The target was a DUF3175 domain-containing protein from Sphingomonas.

Target sequence, possibly one domain of the protein: MAAAHKWSLDVTEHSDALDLEKDVFTRDDPRAIALSLKRSAEHSHRRKGTPFQSAMSMLTFYINRAGEDLPAKQKKVLEKAKEELRAAFGR

Starting nanobody, numbered sequentially along its chain: QVQLQESGGGLVQPGGSLRLSCAASGFTISDFLLRWYRQAPGEEREFVAFIFDGDYNTNYADSVKGRFTISRDNGKNTLYLQMNSLKPEDTAVYFCVADNMNGFTSWGQGTQVTVSS

This is the structural model for those sequences.
Amino acid sequence: MAAAHKWSLDVTEHSDALDLEKDVFTRDDPRAIALSLKRSAEHSHRRKGTPFQSAMSMLTFYINRAGEDLPAKQKKVLEKAKEELRAAFGR
Amino acid sequence: QVQLQESGGGLVQPGGSLRLSCAASGFTISDFLLRWYRQAPGEEREFVAFIFDGDYNTNYADSVKGRFTISRDNGKNTLYLQMNSLKPEDTAVYFCVADNMNGFTSWGQGTQVTVSS
Repeated sequence: MAAAHKWSLDVTEHSDALDLEKDVFTRDDPRAIALSLKRSAEHSHRRKGTPFQSAMSMLTFYINRAGEDLPAKQKKVLEKAKEELRAAFGR
Repeated sequence: QVQLQESGGGLVQPGGSLRLSCAASGFTISDFLLRWYRQAPGEEREFVAFIFDGDYNTNYADSVKGRFTISRDNGKNTLYLQMNSLKPEDTAVYFCVADNMNGFTSWGQGTQVTVSS
């Protein structure tokens, strides 16, 4: 009971939601994906972490949870987008 | 208290349609990766479709593309799967799953879909 209530509150409070652009994860260009995530992270009204942390967490989450269900080519594009995201934030 | 509950399954003829619902309680679905999986007797669970962060980021298993549509209604806190042109091969228990970036994962109990003439 208390744990279920706390879990529900924790889930809501720790969400790093972003307002993603259309089809961001299906684009062919890793740089385009990264710049889209950067824009979403920098303009988010719901973000709880730094823009970089939120954008990278979103991309990594998508790769890890959705990646097995994606074509191998798209998985490679998304992995390259991680590097482009670091470059876009000067990392 | 955190729950997903599927409904809308049943017996349908080949070529028919069903709409599955997955109602969430204890959390808000809007920021979650939401998925449908299915499992036929004696088989492993199989990915069907996902929707992520709004209506713009969807994906489908090749076997259901063009026939199934995943959607959600944030006002009703409910995930949907519209299944058209159903085939006997679609017979399975269908599960919804919700994930977030903080490691939260919740599975529904499943709803049976049977496609038989």

All structures were computed, and the effect of each change was inferred from these predictions rather than measured.

## Trial 1: positions 31 and 35

Glutamate in place of Asp31 and serine in place of Arg35, both in the binder's CDR1, were together predicted to be harmful. Asp31 had rested against target Ala17 and formed a salt bridge with target Arg46, while Arg35 had hydrogen-bonded to the backbone of target Arg65. The variant could not be placed reliably. Glutamate preserves the charge, whereas serine gives up arginine's charge and reach, but their effects were not separated. The starting sequence remained the best design so far.

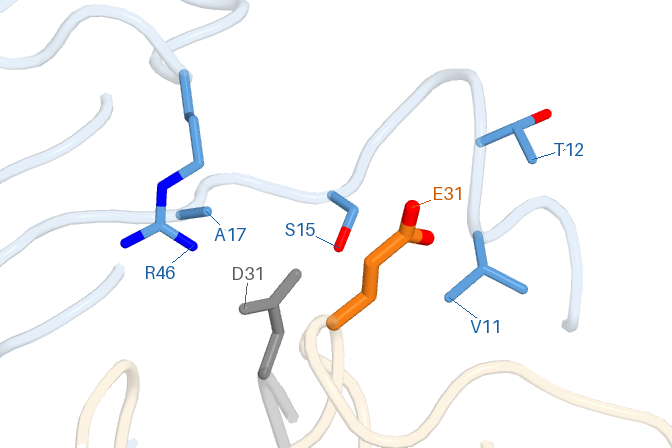
Glutamate in place of binder Asp31 near target Ala17 and Arg46, with the old side chain gray, the new one orange and target residues blue. In every panel, a dashed line is a polar contact in that particular model; the text counts only contacts that most of the models share.

## Trial 2: positions 99 and 104

Tryptophan in place of Asp99 and tyrosine in place of Phe104, both in CDR3, were predicted to be neutral. Trp99 lay against target Phe61 and Arg65 but lacked aspartate's salt bridge to the latter. Tyr104 preserved contact with target Trp7 and Val11 and added a hydrogen bond to target Asp10. Elsewhere, binder Phe27 and Phe32 reached target Trp7, while binder Tyr56 and Asn102 lost hydrogen bonds. Gains and losses may have cancelled, and neither change was kept.

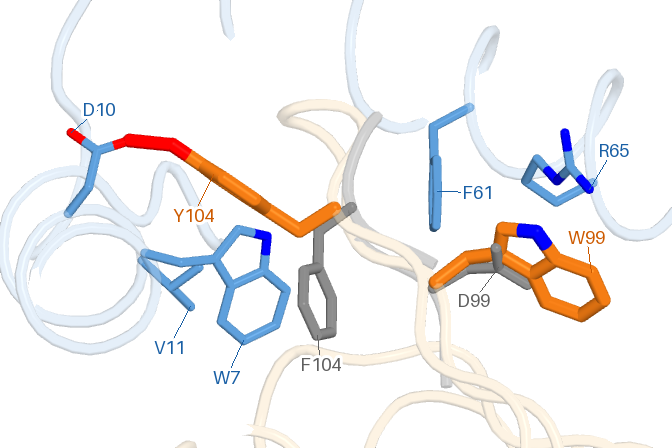
Tryptophan in place of binder Asp99 and tyrosine in place of Phe104, with target Trp7, Asp10, Val11, Phe61 and Arg65.

## Trial 3: position 57

Aspartate in place of Asn57, in CDR2, was expected to reduce affinity greatly and was discarded. The asparagine had hydrogen-bonded to the backbone of target Val24, and the variant had no dependable binding mode. Aspartate has almost the same shape but cannot donate a side-chain hydrogen bond. That loss, or a negative charge near target Asp23, could explain the result.

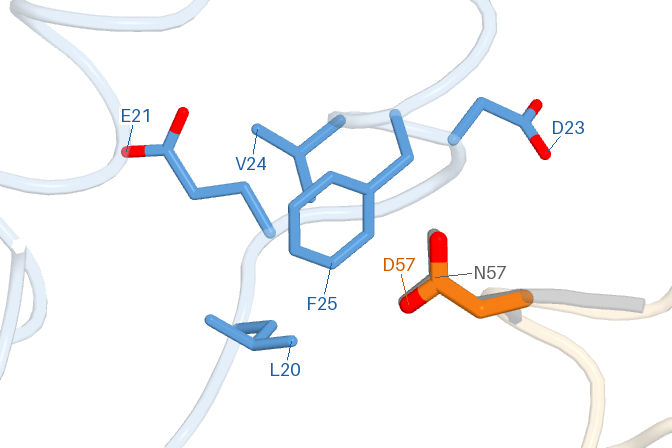
Aspartate in place of binder Asn57, overlaid on the earlier pose beside target Asp23, Val24 and Phe25.

## Trial 4: position 35

With glutamate in place of Arg35 in CDR1, the modelled interaction got weaker, and the change was dropped. Arg35 had been close to the like charge of target Arg65, so charge reversal might have seemed attractive. However, glutamate cannot donate the hydrogen bond to that residue's backbone, and target Asp69 was also nearby. These explanations remained tentative because the variant's position was uncertain.

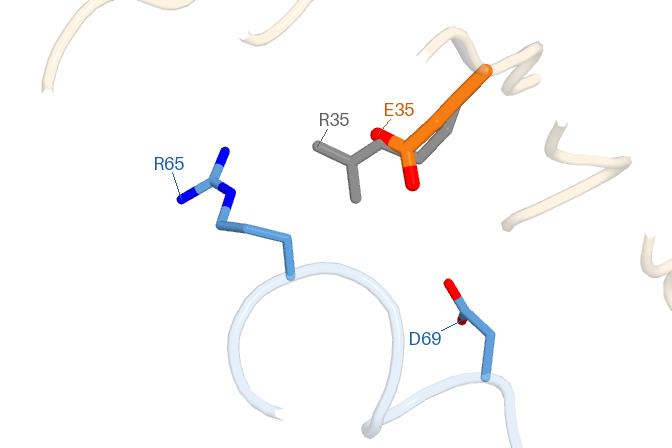
Glutamate in place of binder Arg35, overlaid on the earlier pose with target Arg65 and Asp69.

## Trial 5: positions 30 and 56

Arginine in place of Ser30 in CDR1 and serine in place of Tyr56 in CDR2 were predicted to be beneficial, giving a new best design so far. Ser30 had made no lasting contact, whereas Arg30 formed a salt bridge with target Asp19 and lay against target Arg46 despite their like charges. Ser56, like the tyrosine, touched target Lys22, and it hydrogen-bonded to both the backbone and side chain of target Asp23. These polar contacts apparently outweighed hydrogen bonds lost by binder Asn57 and Asn102, although neither change could be credited alone.

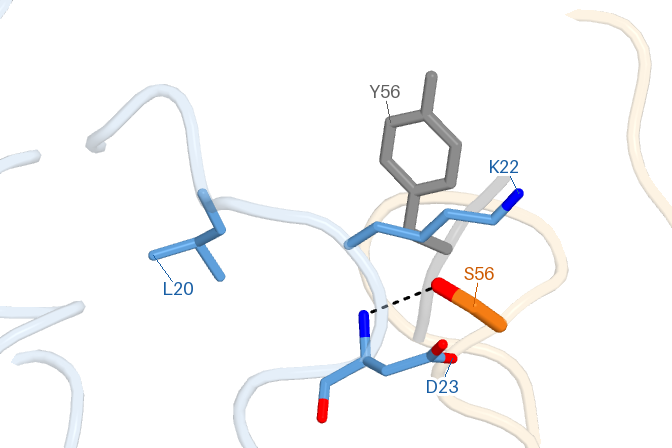
Serine in place of binder Tyr56, with target Leu20, Lys22 and Asp23.

## Trial 6: position 59

Leucine in place of Asn59, in CDR2, was predicted to be harmless but no improvement, and was not adopted. Asparagine had touched target Leu70 and hydrogen-bonded to the backbone of target Asp69. Leucine simply lay against both, suggesting that nonpolar contact could substitute for this bond.

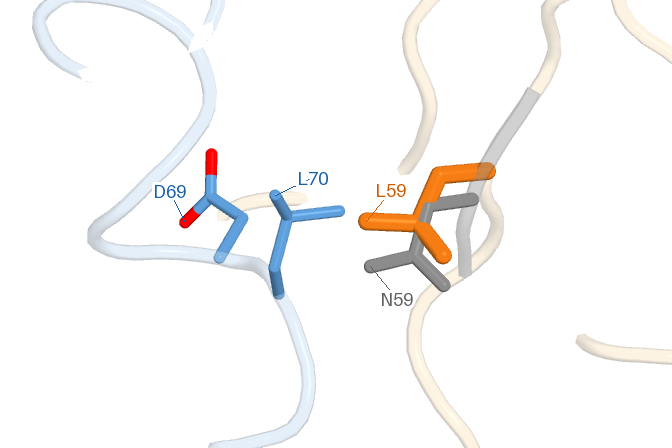
Leucine in place of binder Asn59, with target Asp69 and Leu70.

## Trial 7: positions 33 and 101

Phenylalanine in place of Leu33 in CDR1 and isoleucine in place of Met101 in CDR3 left the modelled interaction about as strong as before. Phe33 retained leucine's contacts with target Phe61, Arg65 and Ala66 and also reached Tyr62. Ile101 met the same target residues as methionine: Asp16, Ser57, Met58 and Phe61. Binder Asn102 gained a hydrogen bond to target Asp16, while binder Arg30 and Ser56 lost contacts. The exchange appeared roughly even, and the pair was set aside.

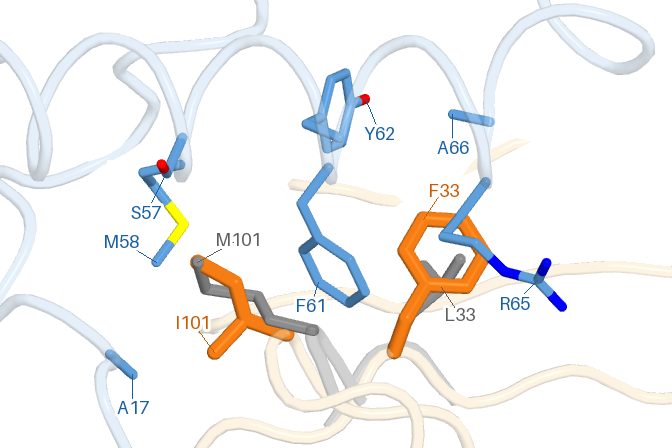
Phenylalanine in place of binder Leu33 and isoleucine in place of Met101, with target Ser57, Met58, Phe61, Tyr62, Arg65 and Ala66.

## Trial 8: positions 52 and 56

Serine in place of Phe52 and lysine in place of Ser56, both in CDR2, were predicted to be highly deleterious and were rejected. No credible pose emerged. Phe52 had occupied a hydrophobic patch formed by target Leu20, Phe25, Met58, Phe61 and Tyr62, which serine is too small and polar to fill. Lysine also replaced the serine bonded to target Asp23 and could have repelled target Lys22, so either change might have contributed.

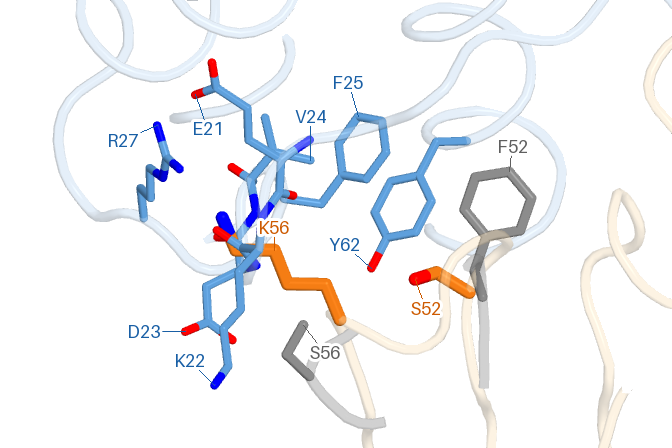
Serine in place of binder Phe52 and lysine in place of Ser56, overlaid on the earlier pose with target Lys22, Asp23, Phe25 and Tyr62.

## Trial 9: position 33

On its own, phenylalanine in place of Leu33 was expected to reduce affinity, so leucine stayed. The ring again added target Tyr62 to leucine's contacts, but binder Arg35 lost its hydrogen bond to the backbone of target Arg65. The extra bulk may have disturbed this neighbor, an effect that Ile101 perhaps offset in trial 7.

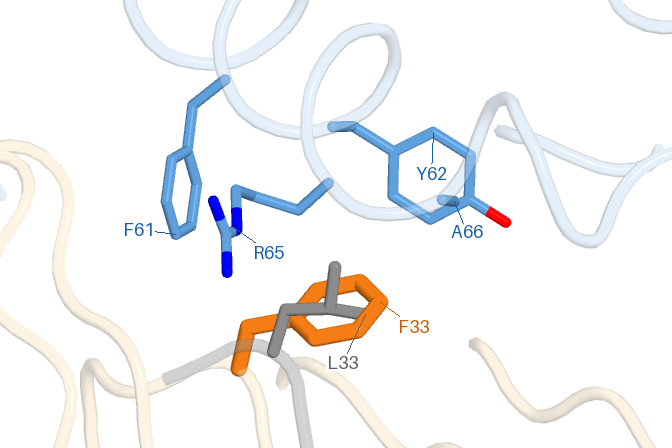
Phenylalanine in place of binder Leu33, with target Phe61, Tyr62, Arg65 and Ala66.

## Trial 10: positions 100 and 105

The modelled interaction got stronger with glycine in place of Asn100 and arginine in place of Thr105, and both CDR3 changes were carried forward. Asn100 had only grazed target Val11, Ser15 and Phe61, and glycine merely brushed Phe61. Thr105 had made marginal contact with target Arg65. Arg105 sat near that like charge but formed a salt bridge with target Glu68. The bridge was a plausible source of the gain, as was glycine's greater backbone freedom.

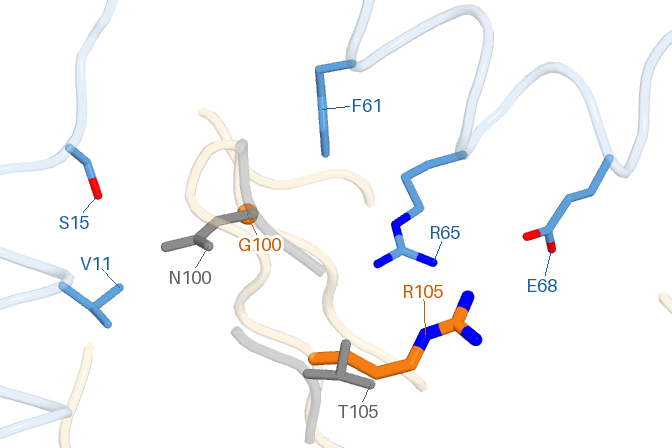
Glycine in place of binder Asn100 and arginine in place of Thr105, with target Phe61, Arg65 and Glu68.

## Trial 11: positions 32 and 54

Methionine in place of Phe32 in CDR1 and glutamate in place of Gly54 in CDR2 were predicted to be helpful, and both were retained. Phe32 had scarcely reached target Val11, and Gly54, Met32 and Glu54 all lacked persistent contacts. Binder Asn57, however, settled against target Asp23 and gained backbone hydrogen bonds there and at target Val24. The benefit may therefore have come indirectly from better seating of CDR2.

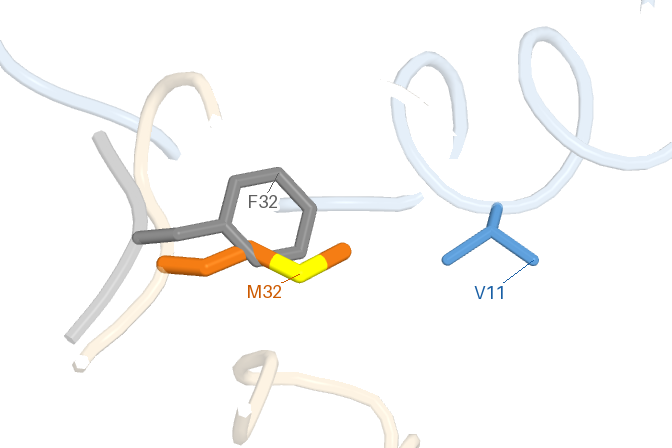
Methionine in place of binder Phe32, with target Val11.

## Trial 12: position 58

Isoleucine in place of Thr58, in CDR2, was expected to enhance affinity, and this variant became the best design so far. Threonine had lightly touched target Thr26, and isoleucine made no consistent contact. The contacts did not explain the improvement.

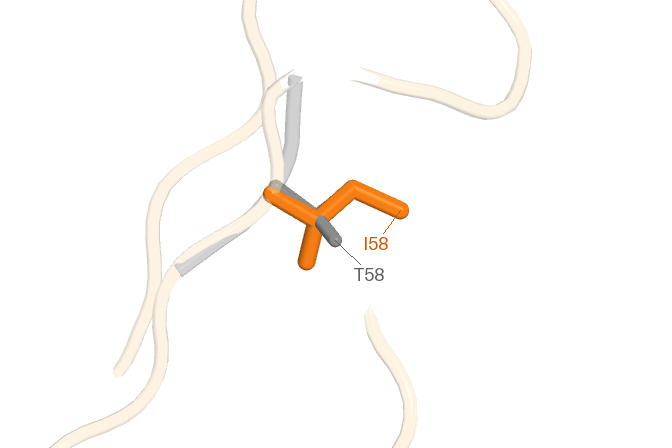
Isoleucine in place of binder Thr58, with no target residue close enough to be drawn.

## Trial 13: positions 28 and 56

Tyrosine in place of Thr28 in CDR1 and glutamate in place of Ser56 in CDR2 made the modelled interaction much weaker, and neither was kept. Where threonine had skimmed target Thr12, Tyr28 hydrogen-bonded to target His5 and touched target Ser8. Glu56 formed a salt bridge with target Lys22 but lost serine's contacts with target Asp23, and binder Asn57 lost its backbone bond to that residue. The hold on Asp23 may have mattered more than the new contacts.

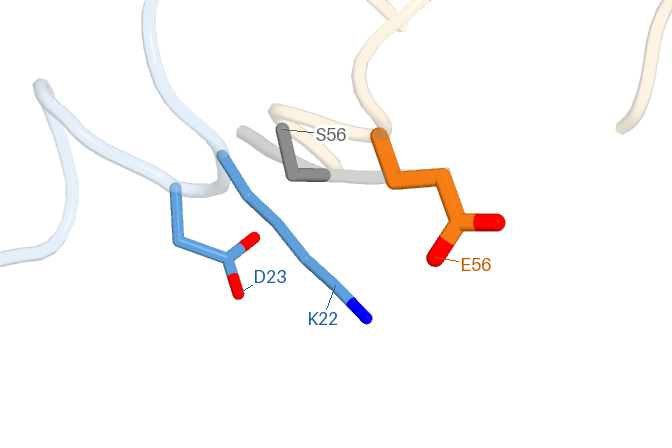
Glutamate in place of binder Ser56, with target Lys22 and Asp23.

## Trial 14: positions 30 and 50

Lysine in place of Arg30 in CDR1 and tryptophan in place of Phe50 in CDR2 were predicted to be very harmful and were discarded. Lys30 lost the salt bridge to target Asp19 and the close contact with target Arg46, while remaining near its charge. Trp50 kept phenylalanine's contacts with target Tyr62 and Ala66 but not with Asp69 and Leu70. Binder Phe52, Asn57 and Asn59 also lost contacts, suggesting that the larger ring may have displaced CDR2.

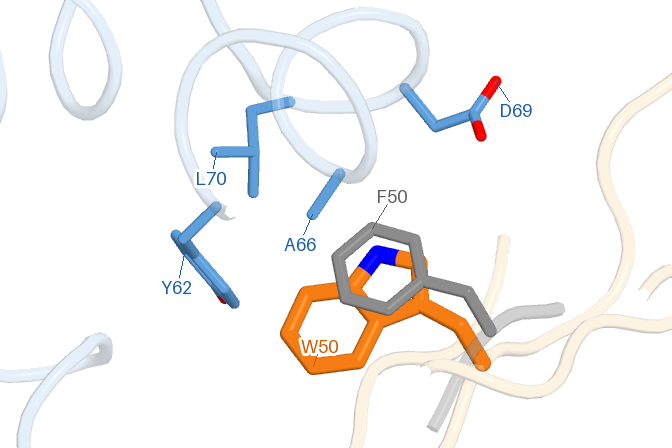
Tryptophan in place of binder Phe50, with target Tyr62, Ala66, Asp69 and Leu70.

## Trial 15: positions 33 and 103

A large reduction in affinity was expected from arginine in place of Leu33 in CDR1 and glutamate in place of Gly103 in CDR3, so the pair was rejected. The complex could not be modelled with confidence. Leu33 had nestled against target Phe61, Arg65 and Ala66, where arginine would probably bury a charge beside a like one. Gly103 had only brushed target Arg65, but replacing it might have constrained the loop.

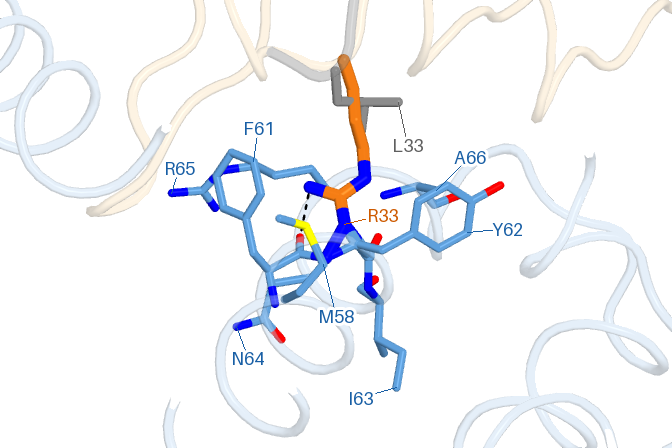
Arginine in place of binder Leu33, with target Phe61, Tyr62, Arg65 and Ala66.

## Trial 16: position 100

Serine in place of Gly100, in CDR3, was predicted to be neutral, and glycine was retained. Both made only glancing contact with target Phe61, suggesting that this position did not require glycine's particular flexibility.

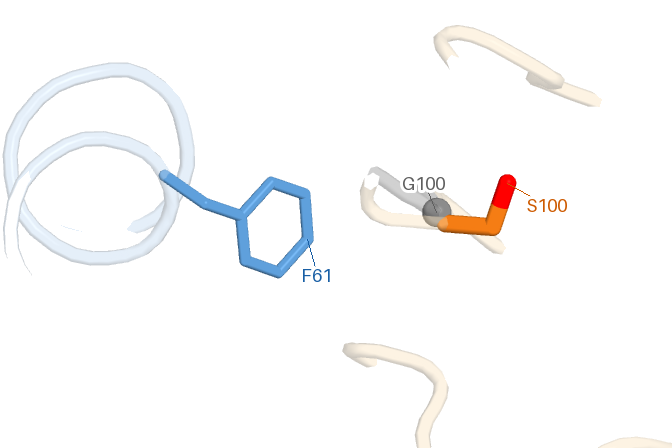
Serine in place of binder Gly100, with target Phe61.

## Trial 17: positions 30 and 31

Serine in place of Arg30 and glycine in place of Asp31, both in CDR1, had little effect on predicted affinity and were not adopted. The salt bridges to target Asp19 and Arg46 disappeared, and the new residues only grazed target His14. Binder Met101 also lost contact with target Asp16. The bridges apparently contributed little overall, perhaps because removing Arg30 also relieved repulsion from target Arg46.

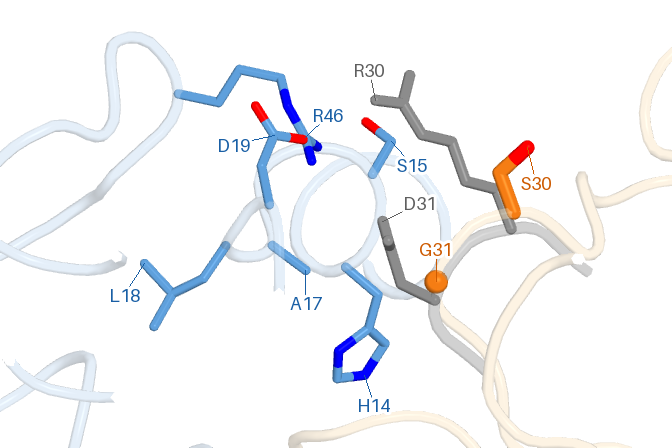
Serine in place of binder Arg30 and glycine in place of Asp31, with target His14, Ala17, Asp19 and Arg46.

## Trial 18: positions 35 and 56

Threonine in place of Arg35 in CDR1 and methionine in place of Ser56 in CDR2 were predicted to be strongly deleterious, and both were dropped. By this stage Arg35 had both its hydrogen bond to the backbone of target Arg65 and a salt bridge with target Asp69, whereas threonine hardly reached Asp69. Met56 still touched target Lys22, but it and binder Asn57 lost their hold on target Asp23. Either loss could have accounted for the decline.

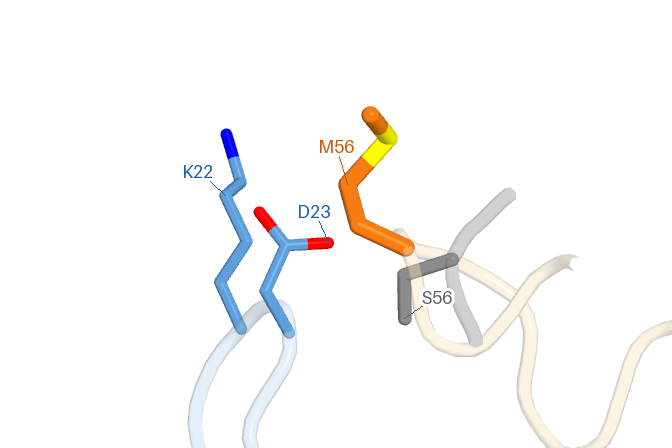
Methionine in place of binder Ser56, with target Lys22 and Asp23.

## Trial 19: position 50

Leucine in place of Phe50, in CDR2, was predicted to be beneficial and was kept. Of phenylalanine's contacts with target Tyr62, Ala66, Asp69 and Leu70, only Ala66 remained. Binder Arg30 also lost its salt bridge, and binder Asn59 its hydrogen bond. These losses did not explain the gain, although relief of crowding would be consistent with the result for tryptophan in trial 14.

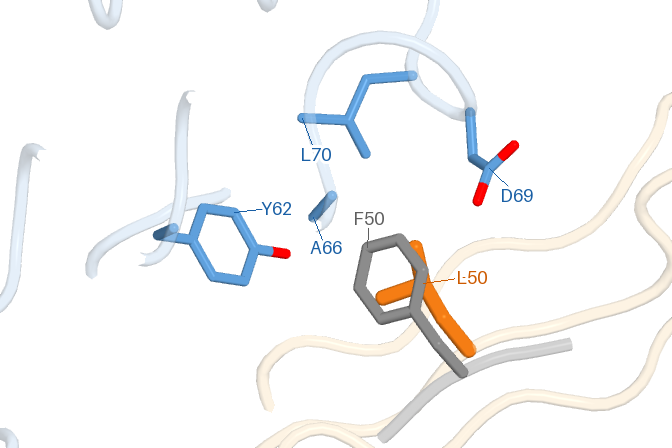
Leucine in place of binder Phe50, with target Tyr62, Ala66, Asp69 and Leu70.

## The final design and the target's preferences

The best design overall came from trial 19: QVQLQESGGGLVQPGGSLRLSCAASGFTIRDMLLRWYRQAPGEEREFVALIFDEDSNINYADSVKGRFTISRDNGKNTLYLQMNSLKPEDTAVYFCVADGMNGFRSWGQGTQVTVSS

It carried Arg30, Met32, Leu50, Glu54, Ser56, Ile58, Gly100 and Arg105 as its changes. Its interface was modelled with confidence, and its predicted interaction was far stronger than that of the starting nanobody.

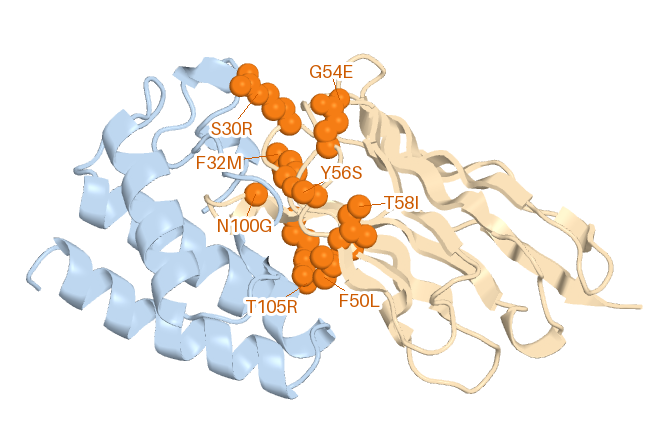
The final complex, with the target pale blue, the binder pale orange and side chains that differ from the start shown as orange spheres.

The predictions favored a hydrophobic center on the binder. Aromatic Phe52 covered target Leu20, Phe25, Met58, Phe61 and Tyr62, and Leu33 and Met101 adjoined it around target Phe61. Leucine was preferred to phenylalanine at binder positions 33 and 50, so additional bulk offered no advantage there.

Around this center, the predictions favored specific polar side chains. Binder Arg35 reached the backbone of target Arg65 and the charge of target Asp69, while a small Ser56 and an uncharged Asn57 held the target backbone from Asp23 to Phe25. Every variant that replaced one of these residues fared worse, although Ser56 was never changed alone. The salt bridges from binder positions 30, 31 and 99 appeared more dispensable, and positions 59 and 100 tolerated substitution. Isoleucine was favored at position 58 without evident contact.

The clearest changes to avoid were acidic residues at binder positions 35 and 57. On the less certain evidence of paired changes, the predictions also disfavored a small polar residue at 52, a positive charge at 33, tryptophan at 50 and long side chains at 56.